# Designing a minibinder against an L,D-TPase domain

The target is an L,D-TPase catalytic domain-containing protein from a marine sediment metagenome.

Target sequence: MYPVSTSKYGVGNEKNSMKTPLGTHFIAEKIGDGAKIGTIFELCENTGEIAEIYTDAKDIKEDVITTRILWLKGIVPGVNEGEGVDSYNRHIYIHGSPEEGLIGTPASNGCIRMKNKDIIELFDSISEGTLVGIHE

Starting binder: QSPAERRRQRRALRRTLREGRAVLREEGPESLYGRKVLQVLLVENAQPSPDGPLQIVEATEEDIRAVQ

Modelled complex:
Amino acid sequence: MYPVSTSKYGVGNEKNSMKTPLGTHFIAEKIGDGAKIGTIFELCENTGEIAEIYTDAKDIKEDVITTRILWLKGIVPGVNEGEGVDSYNRHIYIHGSPEEGLIGTPASNGCIRMKNKDIIELFDSISEGTLVGIHE
Amino acid sequence: QSPAERRRQRRALRRTLREGRAVLREEGPESLYGRKVLQVLLVENAQPSPDGPLQIVEATEEDIRAVQ
Repeated sequence: MYPVSTSKYGVGNEKNSMKTPLGTHFIAEKIGDGAKIGTIFELCENTGEIAEIYTDAKDIKEDVITTRILWLKGIVPGVNEGEGVDSYNRHIYIHGSPEEGLIGTPASNGCIRMKNKDIIELFDSISEGTLVGIHE
Repeated sequence: QSPAERRRQRRALRRTLREGRAVLREEGPESLYGRKVLQVLLVENAQPSPDGPLQIVEATEEDIRAVQ
């Protein structure tokens, strides 16, 4: 059982809503195997830079992606798969965050944030194709 | 985990398996319904605080049979 942060705007499947999508997905891609804890990713690419990790309730105003990426693909047509509601094309990830002090409260713009050690453990425990149910 | 939490988790798991069966349905022994244990991730967005959790949940043969 891992604490996470979802969207501070709530749940919703629409493109550009900044909300966390509901329904069934699967892990389409696992990115960042072997990367050091805190490694910054941009456009799913390892930048070689390491983020400063904040364990207090600090909001750094940017949605920085660290450590590992699990890229979600929706499978429910018209809900989270298809034009205007496609979680994969919305770039909805489960990923690490430098804002660890906020994990457990809604803080993202749609993605699912995890503590950096927690996402390493999760990443190493599951495979591409693993089903992900997101529900309220 | 309370009995109510276990029932809610099992319902979420079975909905996830049901919705996923069409994607994971394949012929042969590697199909979802041929497996003894299947790991599923469940993410709850129930409240503003605490948010989450994310859980790894193992589907049993009973869960798989319940969703056909």

All structures and effects on binding here are a prediction model's plausible guesses, not measurements.

## The first strand and the loop beyond it

What follows when the binder gets A to K at position 12, L to I at 17, L to Q at 41 and L to P at 42?

Predicted affinity falls sharply, so the start remains the baseline. Binder L41 rests against target L122, T130 and V132 and forms backbone hydrogen bonds with L131 and G133. With glutamine there, these contacts disappear and the pose shifts. A polar side chain suits that greasy patch poorly, and the neighbouring proline, lacking an amide hydrogen, may disrupt the strand.

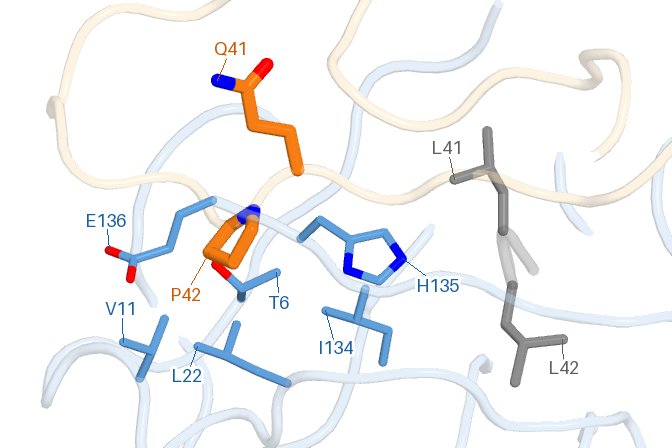
L to Q at 41 and L to P at 42 near target I134 and H135, with the old binder overlaid on the new pose (old side chains gray, new orange, target blue). Throughout, dashed lines are the polar contacts of just the one model drawn; the discussion ignores those that don't recur across predictions.

What about A to P at position 12, E to D at 44, Q to M at 47 and D to Y at 51?

Predicted affinity drops steeply, and no reliable pose emerges. Proline could break the binder's first helix, while replacing binder D51 probably costs its hydrogen bonds to target T6.

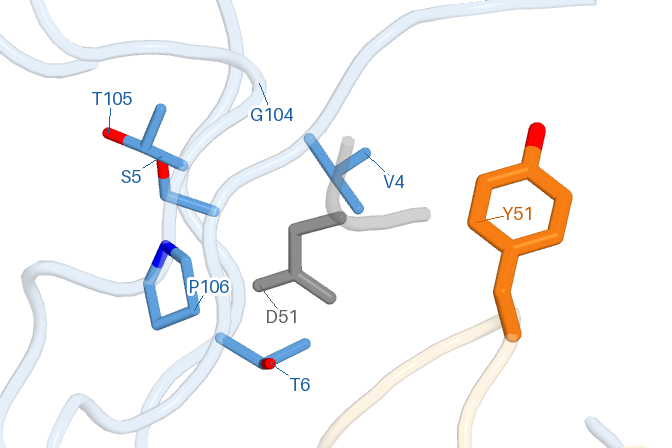
D to Y at 51, placed on the earlier pose beside target S5, T6 and P106.

How does the binder fare with V to R at position 37, E to I at 44, P to Y at 48 and L to P at 54?

Predicted affinity rises, and all four swaps enter the baseline. Binder Y48 leans on target P106, which proline only grazed. Binder position 54 moves its backbone bond from target Y2 to V4 and now nestles against V4 and T6. Proline may stiffen the loop usefully, though no swap is tested alone.

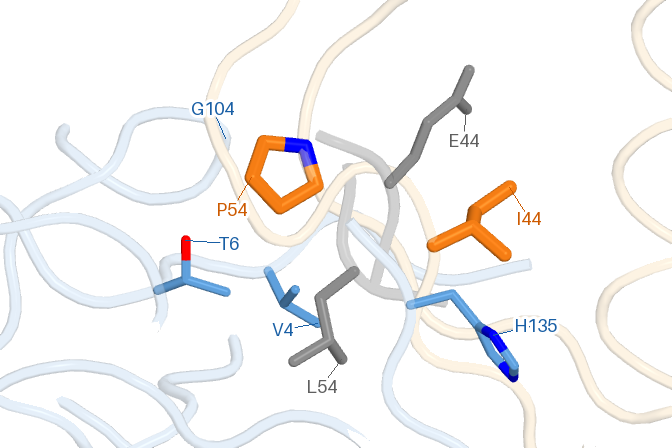
L to P at 54 and E to I at 44 with target V4, T6 and H135, the old binder overlaid on the new pose.

What comes of R to Q at position 15, E to R at 19, N to H at 45 and P to K at 54?

There is a large fall in predicted affinity, with no trustworthy pose. In the baseline, binder E19 hydrogen-bonds to target T24, and binder P54 sits against target V4 and T6. Reversing the former's charge and loosening the latter may undermine both sites.

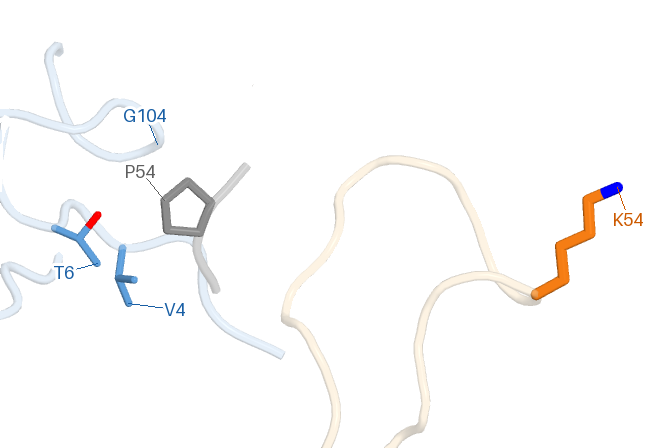
P to K at 54, placed on the earlier pose beside target V4, T6 and G104.

## The two strands and their approaches

Where do Q to H at position 39, Y to M at 48 and Q to M at 55 lead?

Predicted affinity holds about level, and the baseline stays. Binder H39 keeps contact with target T130 but loses glutamine's hydrogen bonds to S125, S127, T130 and L131. Binder M55 extends from target M1 to Y2 and P3, perhaps compensating.

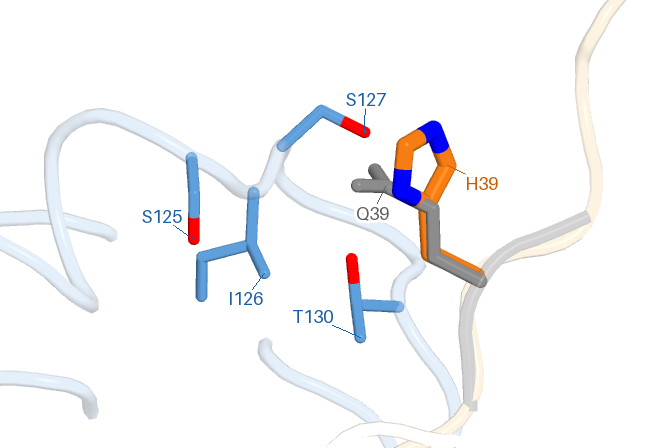
Q to H at 39 beside target S125, S127 and T130.

What is the effect of T to S at position 16, Q to E at 39, V to L at 43 and P to Y at 54?

Predicted affinity falls a long way. Binder V43 meets target I112 and I134 and pairs with the backbone of G133 and H135; leucine merely rests on H135. Binder E39 also lacks most of glutamine's hydrogen bonds. A looser first strand is a likely cause.

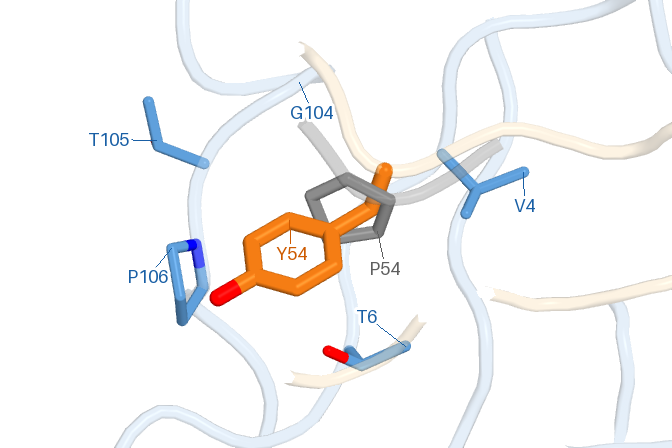
P to Y at 54 beside target V4, T6 and P106.

And T to L at position 16, L to W at 41 and P to S at 54?

Again predicted affinity falls heavily. Binder W41 keeps the backbone pairing but trades target T130 and V132 for Y2 and I126. The pose shifts, and the binder's helix loses contacts with target H135 and V76. Extra bulk at 16 or 41 may be displacing it.

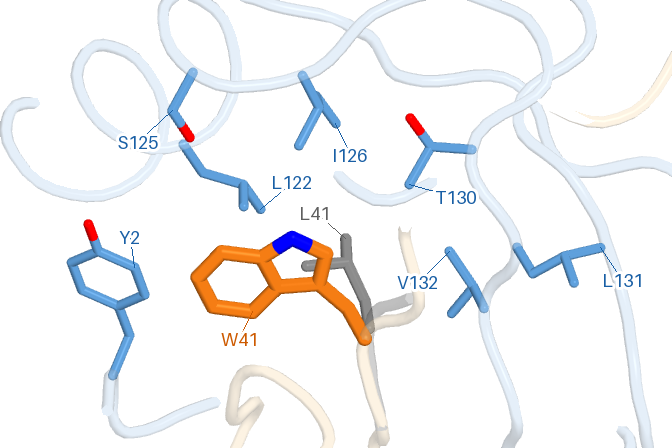
L to W at 41 among target Y2, L122 and I126.

## The loops flanking the first strand

What happens with L to E at position 32, K to L at 36 and Q to R at 47?

This round raises predicted affinity and becomes the baseline. Two binder positions without steady contacts now engage: E32 forms a salt bridge with target K73, and L36 lies against target F26. Binder R47 keeps touching target V11 and adds a salt bridge to E136. Matched charges and a covered aromatic ring plausibly share the credit.

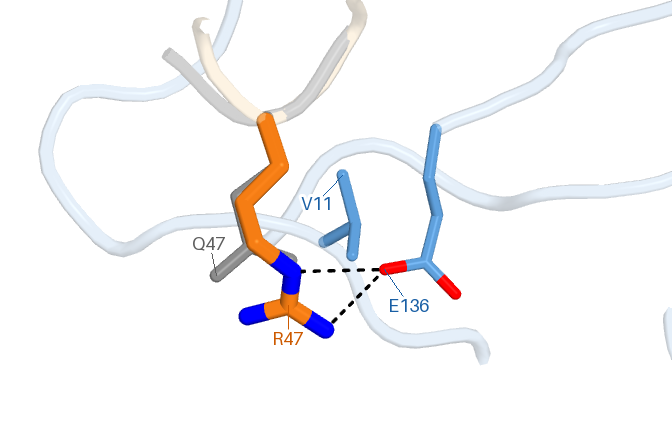
Q to R at 47 with target V11 and E136.

How do Q to W at position 9, L to Y at 38 and Q to W at 55 compare?

Predicted affinity hardly moves, so the swaps are dropped. Binder W9 finds no lasting partner, and W55 touches target M1 just as glutamine does. Binder Y38 gains packing on target L131, possibly offset by binder I56 leaving target I94 and L122.

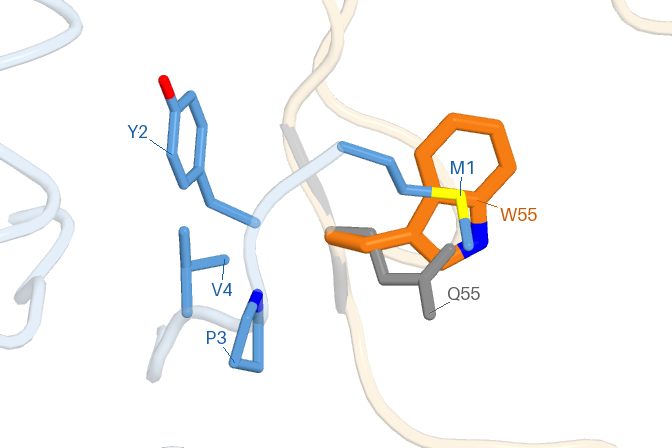
Q to W at 55 beside target M1, Y2 and P3.

What results from A to L at position 12 and L to R at 36?

Predicted affinity falls. Binder position 12 still touches target H135, but binder R36 abandons target F26, and the nearby salt bridge to target K73 goes too. This suggests that leucine helps anchor the loop, although the helix swap may contribute.

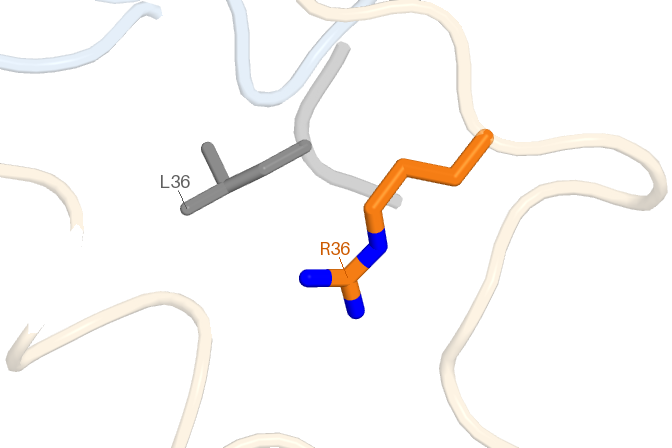
L to R at 36, with the old binder overlaid on the new pose.

## The hydrophobic face of the strands

How does the design respond to L to I at position 36, L to T at 41, I to M at 56 and V to Y at 57?

Predicted affinity plunges, and the binder adopts a different pose. Its T41 retains only a backbone bond to target G133, while the other swapped positions lose steady contact. Releasing binder I56 from target V4, I94, M114 and L122 probably gives up important hydrophobic burial.

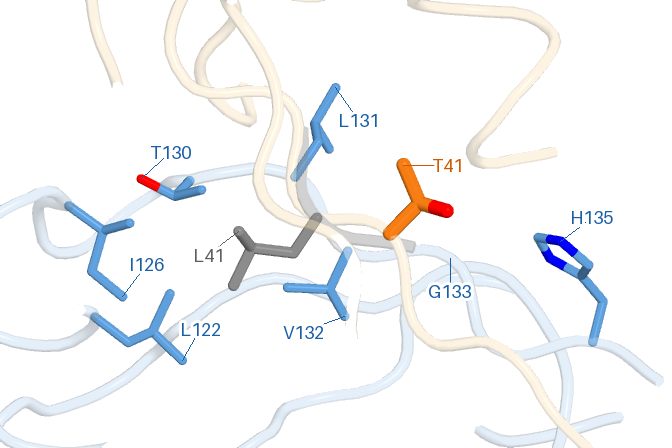
L to T at 41 near target L122, V132 and G133.

What do V to F at position 43 and R to K at 47 do?

They lower predicted affinity. Binder F43 loses valine's packing on target I112 and I134, along with its backbone pairing. Leucine loses these too, so larger residues seem to fit poorly in this arrangement. Binder K47 still touches target E136, but without the salt bridge.

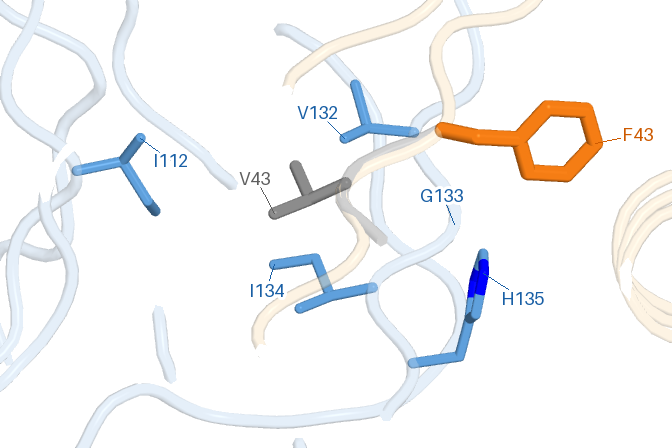
V to F at 43 near target I112, I134 and H135.

What about L to F at position 41, L to I at 42 and Y to R at 48?

A fall in predicted affinity follows. Binder F41 stays paired but exchanges target V132 for I126, while position 42 remains marginal. Binder R48 keeps target P106 but loses tyrosine's packing and hydrogen bond at T105. Either change could matter.

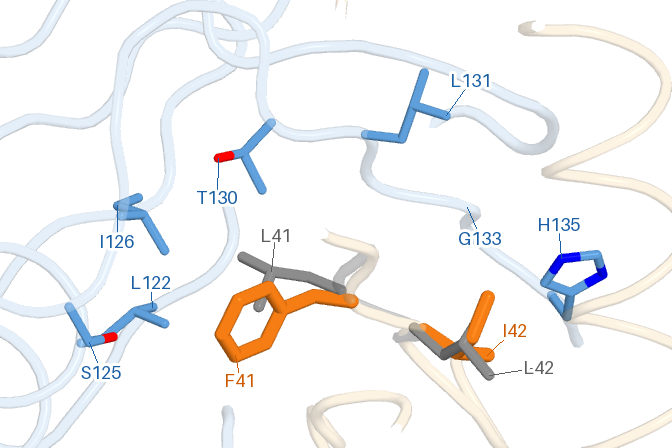
L to F at 41 and L to I at 42 near target L122, I126 and G133.

Where do V to K at position 40 and L to V at 41 leave the design?

Predicted affinity rises, giving a new baseline. Binder K40 takes over much of Q39's role, bonding to the backbone of target S125 and L131 and lying along I126 and T130. Binder V41 inherits position 40's contact with target L131. The strand has apparently slid by one residue: binder L42 now meets target L122 and V132, and binder I44 meets target I112 and I134. The hydrophobic sites thus stay filled, and the new register may explain the gain.

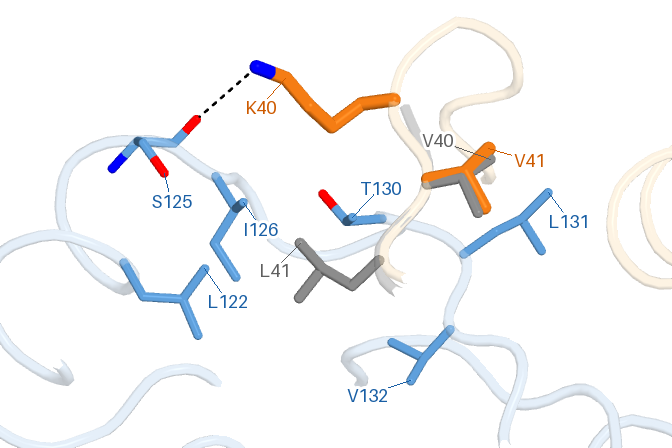
V to K at 40 and L to V at 41 beside target S125, T130 and L131.

## The helix, its following loop and the strands

What follows from A to M at position 12, E to L at 32, L to F at 36 and I to K at 56?

Predicted affinity falls markedly. Binder F36 broadens its contacts from target F26 to I75 and L131, but binder L32 cannot form the salt bridge to target K73. Binder K56 loses the backbone bond to target Y2 and leaves I94, M114 and L122, presumably because burying a charge there is costly.

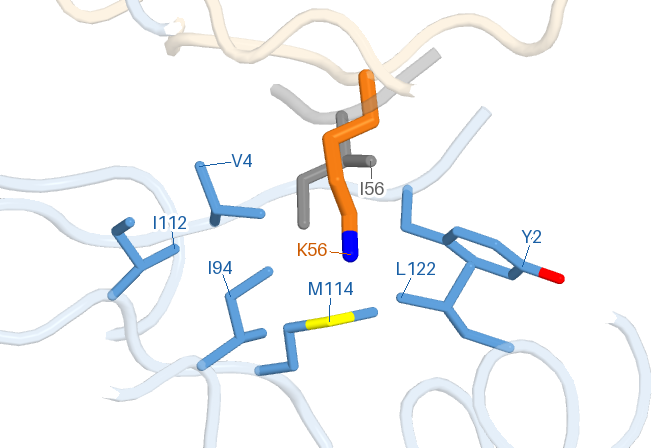
I to K at 56 near target I94, M114 and L122.

What comes of T to L at position 16, R to G at 35, R to T at 37 and K to S at 40?

The fall in predicted affinity is large. Binder position 16 leaves target T24, L131 and G133. The binder's loop loses hydrogen bonds to target A28 and G129 and a salt bridge to E128, and binder S40 only brushes target T130 and L131. With every swapped position losing contacts, none can be singled out.

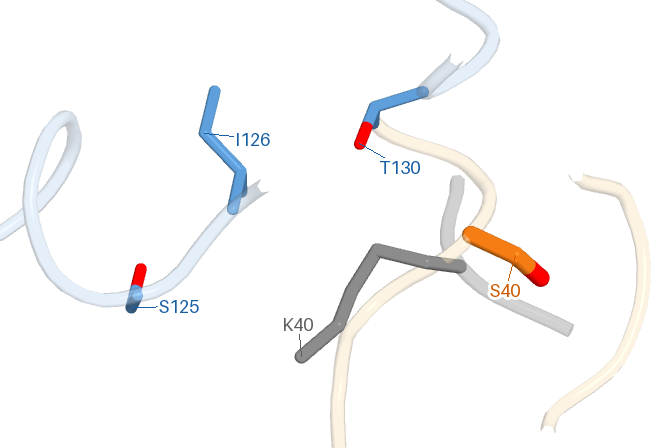
K to S at 40 beside target S125, I126 and T130.

## The whole interface

The best design combines the three retained rounds, and its predicted affinity is far above the start's, with a confidently modelled interface.

Final binder: QSPAERRRQRRALRRTLREGRAVLREEGPESEYGRLRLQKVLVINARYSPDGPPQIVEATEEDIRAVQ

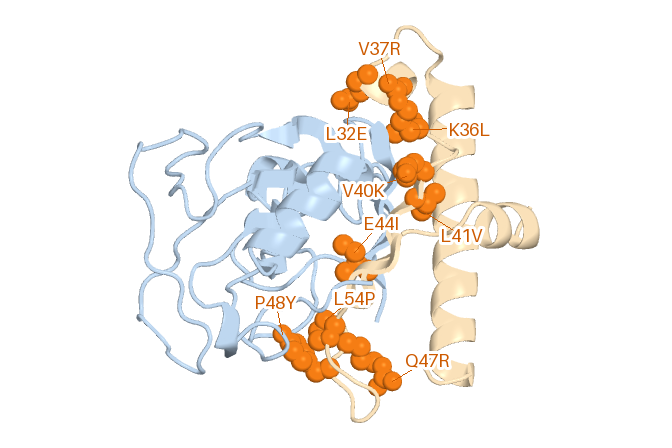
The final complex, with the target pale blue, the binder pale orange and side chains that differ from the start as orange spheres.

The predictions favor a binder strand paired with target L131, G133 and H135. In the final register, binder K40 supplies a long side chain with a hydrogen-bonding tip, while aliphatic L42 and I44 cover the patches around target L122 and I112. On the second strand, binder I56 suits the hydrophobic site at target I94 and M114.

Around this core, they favor compact helix residues at binder positions 12 and 16, proline at 54, tyrosine at 48 and leucine at 36 against target F26. Binder E32 and R35 complement target K73 and E128, with binder R47 beside target E136.

Because swaps come in groups, the cautions are inferences. The predictions discourage proline within the helix or first strand, bulkier or polar replacements at the strands' hydrophobic anchors, and stripping the loops of their matched charges.